Scientist: Our starting design is a 66-residue minibinder for a 2'-5' RNA ligase family protein from Balneolaceae. How does it sit?

Target: MIMNQLYFIALIPPEPLKDQIQDIKLEVKEKFGSSHSLNAPPHITLLSPFRMDEEQEDQLDSLLEVFAQGFEPFEVQLKNFSTFPPRVVFIDVMKSTELQNLQQKLEDTARSRSEMFAYNYHEREYHPHVALAFKDLSKSNFYKAWDAFKDREFEEQFTADQLYLLKHDGEQWKVINNYNLS

Starting binder: MKIDIDEVIDAVENNPKEFRRNEKYFLKELAKQNKKAGELLEIFLVDDSEESYYQLIDELYELKKQ

The predicted pose of the binder on its target:
């Protein structure tokens, strides 16, 4: 039984890159029948979904505002497509010290505030990515999609200068606030 | 009757159509058996990240050991 609201924290590419990625998601829906990724804006997850009492939203806003001021804006580079077989097709994000540090510090903050974040960690290394198809992608359509994307070039970059807080409204993920890096 | 954890694992890992067809049943029965696993499954139902998948799968394998 889940009694609290559901949130996650992410980077979101600015326009026009956001629209470019959204168009790729729509292509995936049209050609391969996977549309679940359209339930959120294009994003790079920093902190996976966690439960929180809605009454703590103001405290979370204050926490994230202060947290974000501790980091300088940095470049994020998106490069080509990859997969986690047999379910996930995504745009790969190049690792960087800045991105890894931001994610680790955010995760540490969530762990230190377990009374606010009902968050479950696992041992897997952080792999930043922008999901295009996942949950509702059949195995046969996964292989068709990967065949279509494996040699396709995509190289874009953006300055990450804000964190975004998303809240699930029962149907979709909605941005409910953003926080400036430094 | 207790839910077969191996059945849930197989559906989650290997058979998204079977999982989709049975997701309400899996959530209902898993939550009765283990609150943490039920919460992770509910997150997985709404989240499009591999992190939610791995959190769920890791917990299901822990339950299997019990």
């Amino acid at each position: 039984m889940i009694m609290n609201q559901l949130y996650f924290i992410a980077l979101i590419p600015p326009e026009p890159l956001k629209d470019q990625i959204q168009d790729i998601k729509l292509e995936v829906k049209e050609k391969f029948g996977s549309s679940h990724s359209l339930n959120a804006p294009p994003h790079i997850t920093l902190l996976s979904p966690f439960r929180m009492d809605e009454e703590q939203e103001d405290q979370l806003d204050s926490l994230l505002e202060v947290f974000a001021q501790g980091f300088e804006p940095f470049e994020v580079q998106l490069k080509n497509f990859s997969t986690f077989p047999p379910r996930v097709v995504f745009i790969d994000v190049m690792k960087s010290t800045e991105l890894q540090n931001l994610q680790q510090k955010l995760e540490d903050t969530a762990r230190s505030r377990s009374e606010m974040f009902a968050y479950n960690y696992h041992e897997r290394e952080y792999h930043p990515h922008v999901a295009l198809a996942f949950k509702d992608l059949s195995k046969s359509n996964f292989y068709k999609a990967w065949d279509a994307f494996k040699d396709r070039e995509f190289e874009e970059q953006f300055t990450a200068d804000q964190l975004y807080l998303l809240k699930h409204d029962g149907e979709q993920w909605k941005v409910i606030n953003n926080y400036n890096l430094s | 009757m207790k839910i077969d954890i191996d059945e849930v694992i197989d559906a989650v890992e290997n058979n998204p159509k079977e999982f989709r067809r049975n997701e309400k049943y899996f959530l209902k029965e898993l939550a009765k058996q283990n609150k943490k696993a039920g919460e992770l499954l509910e997150i997985f139902l709404v989240d499009d990240s591999e992190e939610s998948y791995y959190q769920l799968i890791d917990e299901l394998y822990e339950l299997k050991k019990q």

Colleague: It has no convincing placement. All structures and outcomes here are computed rather than measured.

Scientist: Do the binder mutations glutamate 42 to isoleucine, leucine 45 to tyrosine, aspartate 48 to histidine and aspartate 58 to glutamine weaken binding?

Colleague: Yes, predicted binding is weaker. Neither version docks reliably, so contacts can't explain it.

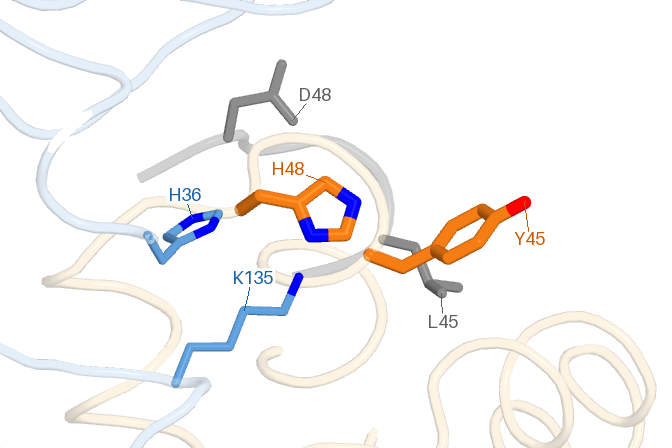
Aspartate 48 to histidine and leucine 45 to tyrosine, old binder overlaid on the new pose, with old side chains gray, new orange, and target His36 and Lys135 blue. Only one of the repeated predictions is pictured each time, with dashes for its possible hydrogen bonds; the text goes by what most predictions agree on, which may be fewer bonds.

Scientist: Are proline 16 to leucine and serine 49 to aspartate, both in loops, worth keeping?

Colleague: Yes, predicted binding improves greatly, making this the baseline. A defined pose appears, with Asp49 against target Pro49. Leu16 makes no lasting contact but might help by changing its loop's shape.

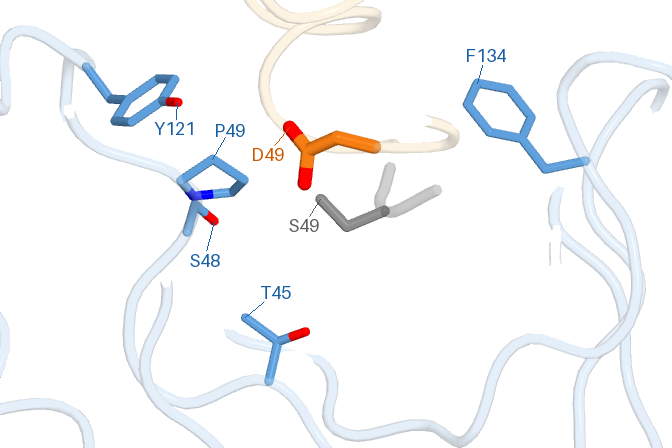
Serine 49 to aspartate, near target Ser48 and Pro49.

Scientist: Before I order glutamate 42 to glutamine and phenylalanine 44 to tyrosine, do they hurt?

Colleague: Yes, modelled binding suffers badly. In helix 3, Glu42's salt bridge to target Arg51 becomes a neutral, probably weaker, hydrogen bond. Tyr44 still packs against target Phe134 and Lys135 but loses a backbone hydrogen bond to the latter.

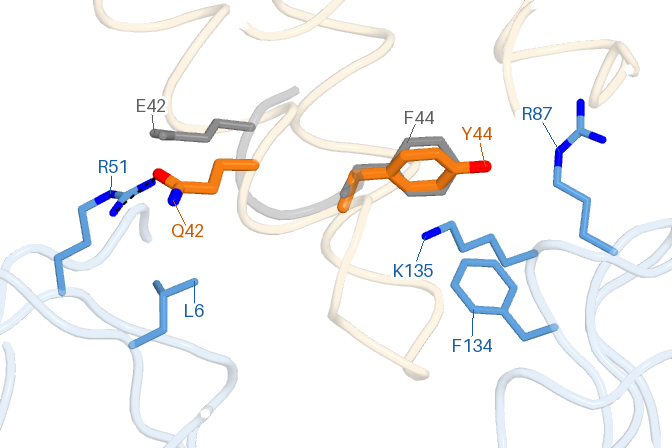
Glutamate 42 to glutamine and phenylalanine 44 to tyrosine, with target Arg51, Phe134 and Lys135.

Scientist: Do glutamate 18 to lysine and leucine 45 to isoleucine weaken it?

Colleague: No, predicted binding is about unchanged, so the baseline stays. Position 18 has no stable target contact, and 45 bonds to target Lys135 through its backbone, which either side chain allows.

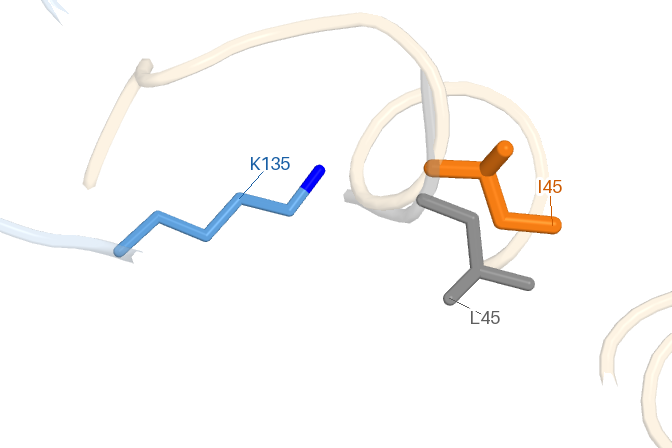
Leucine 45 to isoleucine, beside target Lys135.

Scientist: Would you keep aspartate 47 to glutamate and glutamate 50 to aspartate?

Colleague: No, predicted binding declines. The longer loop residue 47 trades its hydrogen bond with target Trp173 for packing on target Pro49. The shorter 50, in helix 4, loses its hydrogen bond to target His129. Reach may matter even when charge is conserved.

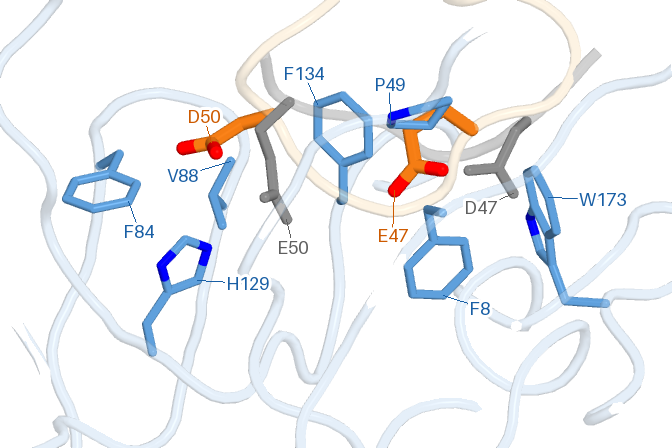
Aspartate 47 to glutamate and glutamate 50 to aspartate, with target Pro49, His129 and Trp173.

Scientist: Does this step hurt: phenylalanine 44 to tyrosine, aspartate 47 to serine, glutamate 51 to aspartate and glutamine 55 to alanine?

Colleague: No, it's predicted to help, and becomes the baseline. Tyr44 adds packing on target Arg87, and Ser47 leaves target Trp173 for a backbone bond to target His36. Asp51 swaps a salt bridge with target Arg124 for a hydrogen bond to target Ser48, while Ala55 gives up bonds to target His122. Tyr44 is thus tolerated, suggesting Gln42 was the earlier problem.

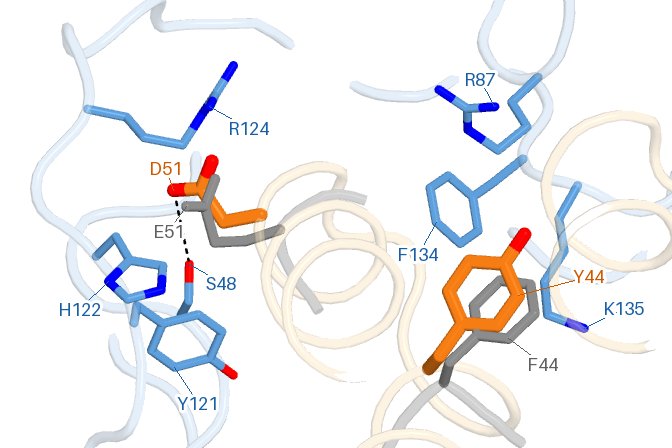
Glutamate 51 to aspartate and phenylalanine 44 to tyrosine, with target Ser48, Arg87 and Arg124.

Scientist: Do asparagine 15 to alanine and arginine 20 to threonine weaken binding?

Colleague: Yes, greatly, in the prediction. Asn15's loop hydrogen-bonded to the target backbone at Lys135 and Leu137, which a methyl side chain can't do. In helix 2, Thr20 loses arginine's contact with target Asp136, and the pose shifts.

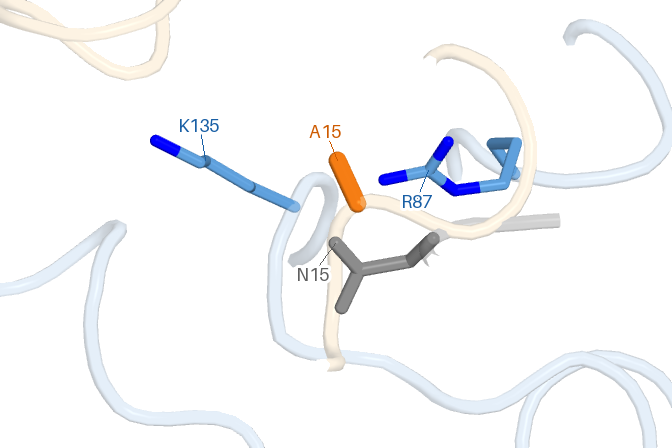
Asparagine 15 to alanine, old binder overlaid on the new pose, with target Arg87 and Lys135.

Scientist: Are valine 46 to alanine, glutamate 50 to isoleucine and alanine 55 to asparagine worth adopting?

Colleague: Not especially; predicted binding barely changes, and the baseline stands. Ala46 keeps valine's contacts with target His168 and Trp173. Ile50 trades a salt bridge with target Arg87 for packing on target Val88. Asn55 gains a hydrogen bond to target Arg124, but neighboring binder residues lose packing.

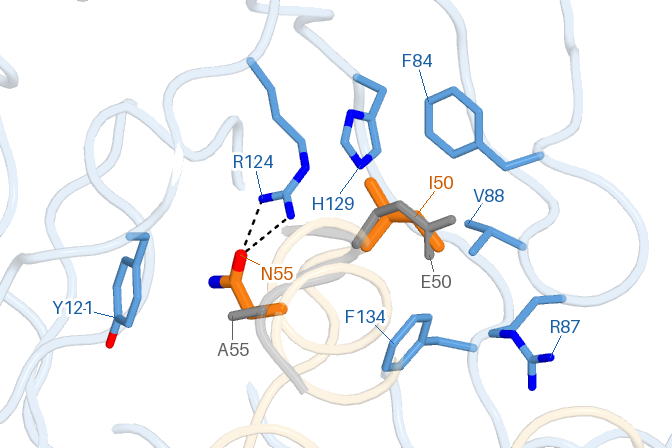
Glutamate 50 to isoleucine and alanine 55 to asparagine, with target Arg87, Val88 and Arg124.

Scientist: Would just valine 46 to alanine and glutamate 50 to isoleucine hurt?

Colleague: No, modelled binding improves, giving a new baseline. Ala46 again keeps its contacts, while Ile50 lies against target Phe84 and Phe134, rings that plausibly prefer hydrocarbon to carboxylate. In this setting, Asn55 apparently offset the gain.

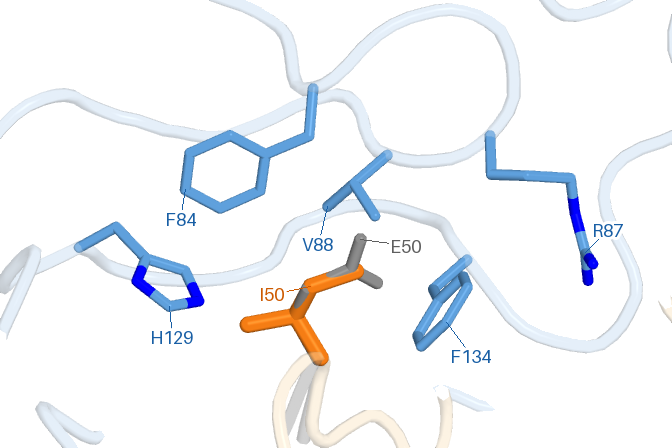
Glutamate 50 to isoleucine, with target Phe84 and Phe134.

Scientist: Do valine 12 to tryptophan, tyrosine 54 to phenylalanine and alanine 55 to glutamine weaken it?

Colleague: Yes, predicted binding is much weaker. Trp12, in helix 1, adds packing on target Arg87, Phe54 stays against target Arg124, and 55 moves from target Tyr121 to His122. Binder Asn15 and Glu23 lose their hydrogen bond and salt bridge to target Lys135, perhaps displaced by tryptophan's bulk.

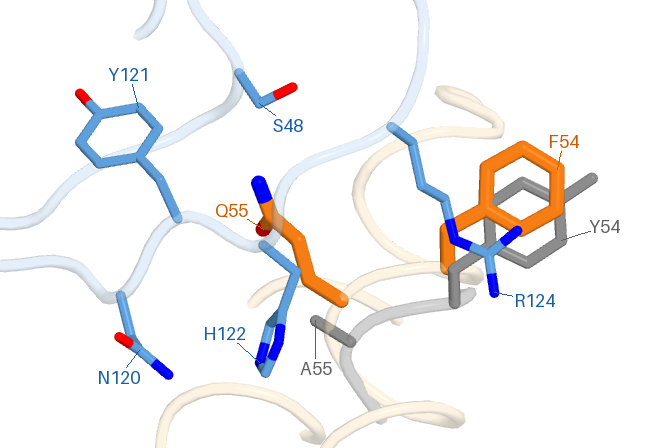
Alanine 55 to glutamine and tyrosine 54 to phenylalanine, with target Tyr121, His122 and Arg124.

Scientist: Would you keep tyrosine 44 to glutamate, alanine 46 to glutamine, tyrosine 53 to aspartate and alanine 55 to phenylalanine?

Colleague: No, predicted binding falls sharply, with no reliable pose. Both tyrosines packed against target Phe134, where acids are probably poor substitutes. The larger residues at 46 and 55 might also crowd the interface.

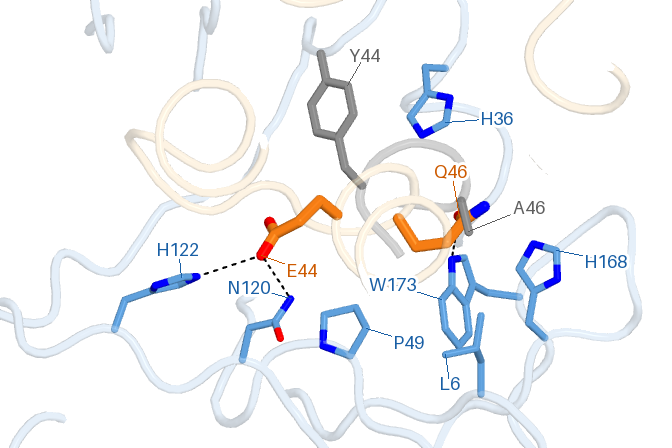
Alanine 46 to glutamine and tyrosine 44 to glutamate, with target His36, His168 and Trp173.

Scientist: Before I order aspartate 48 to tyrosine and aspartate 49 to tyrosine, do they hurt?

Colleague: Yes, severely; the modelled docking becomes uncertain. Asp48 hydrogen-bonded to target His36 and the backbone of Ser37 and Lys135, and Asp49 to target Ser48. Bulky rings probably can't reproduce that close polar fit.

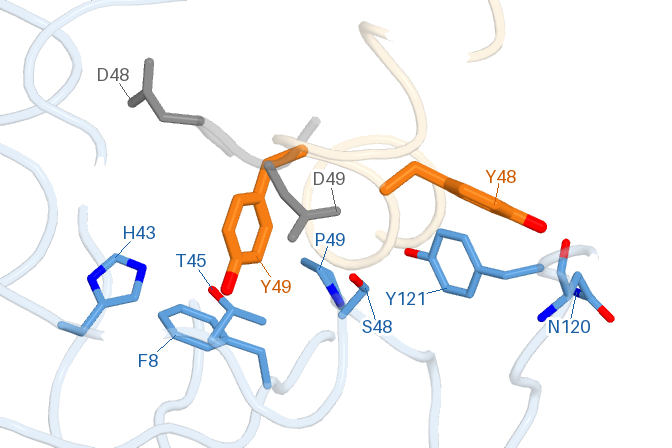
Aspartates 48 and 49 to tyrosine, overlaid on the earlier pose, with target His43, Ser48 and Pro49.

Scientist: Do glutamate 23 to methionine, tyrosine 44 to arginine, aspartate 48 to glutamine and isoleucine 50 to lysine weaken binding?

Colleague: Yes, it's predicted to be far weaker, without a settled pose. Met23 can't form the salt bridge to target Lys135, and Gln48 alters the loop's hydrogen bonder. Positive charges replace the groups packed on target Phe134, possibly repelling target Arg87 and Lys135.

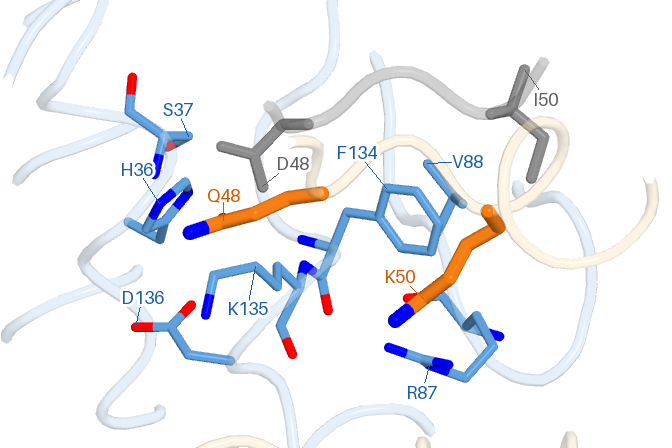
Aspartate 48 to glutamine and isoleucine 50 to lysine, overlaid on the earlier pose, with target His36, Arg87 and Phe134.

Scientist: Are alanine 55 to asparagine, aspartate 58 to tyrosine and glutamate 59 to glutamine worth keeping?

Colleague: Yes, predicted binding improves, and this becomes the baseline. Asn55 still touches target Tyr121 and now hydrogen-bonds to the target backbone at Asn120 and His122. Tyr58 exchanges a salt bridge with target Arg124 for packing on His122, and previously unengaged 59 bonds to target Asn120's backbone. Asn55's value seems to depend on its neighbors.

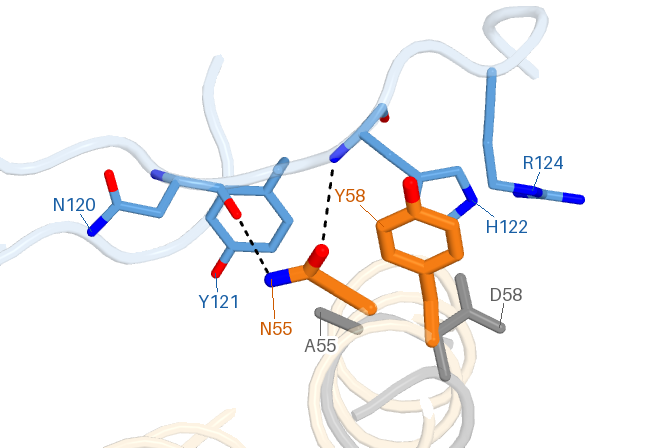
Alanine 55 to asparagine and aspartate 58 to tyrosine, with target Asn120, Tyr121, His122 and Arg124.

Scientist: Would valine 12 to lysine, glutamate 42 to glutamine, aspartate 48 to asparagine and asparagine 55 to methionine hurt?

Colleague: Yes, predicted binding suffers greatly, and no dependable pose remains. Lys12 puts positive charge near target Arg87, while the acids facing target Arg51 and Ser37 are neutralized. Methionine can't make Asn55's hydrogen bonds. Any of these could contribute.

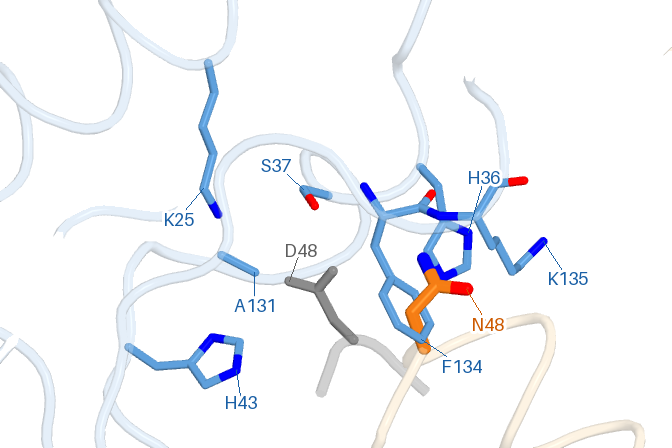
Aspartate 48 to asparagine, overlaid on the earlier pose, with target Ser37 and His43.

Scientist: Which design is best overall?

Colleague: The baseline that gained Asn55, Tyr58 and Gln59. It also carries Leu16, Tyr44, Ala46, Ser47, Asp49, Ile50 and Asp51, and is predicted to bind far better than the start, with a confident interface.

Final binder: MKIDIDEVIDAVENNLKEFRRNEKYFLKELAKQNKKAGELLEIYLASDDIDSYYNLIYQLYELKKQ

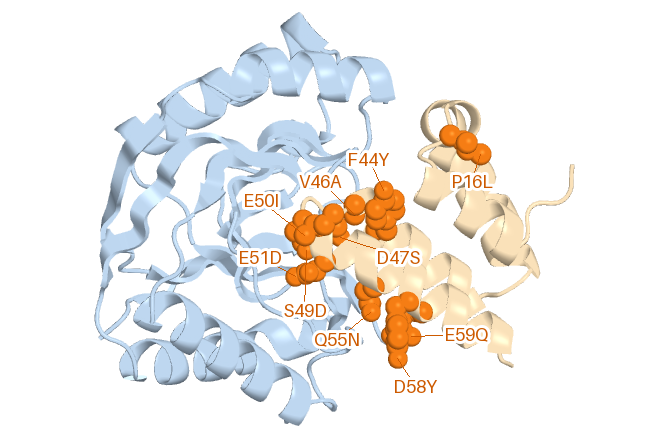
The final complex, target pale blue and binder pale orange, with side chains changed from the start as orange spheres.

Scientist: So what does this target want?

Colleague: The predictions favor binder acids at 23, 42 and 51, facing target Lys135, Arg51 and Arg124, and compact aspartates at 48 and 49, bonding to target Ser37 and Ser48. They favor an aromatic at 44 against target Phe134, a hydrophobe at 50 against target Phe84, and tyrosine at 58 against target His122. Amides at 15, 55 and 59 suit the target's loop backbone.

They argue against bulk at 12, 48 and 49, neutralizing 42 or 48, charge at 44, and positive charge near target Arg87. Because mutations came in groups, these single-position preferences remain inferences.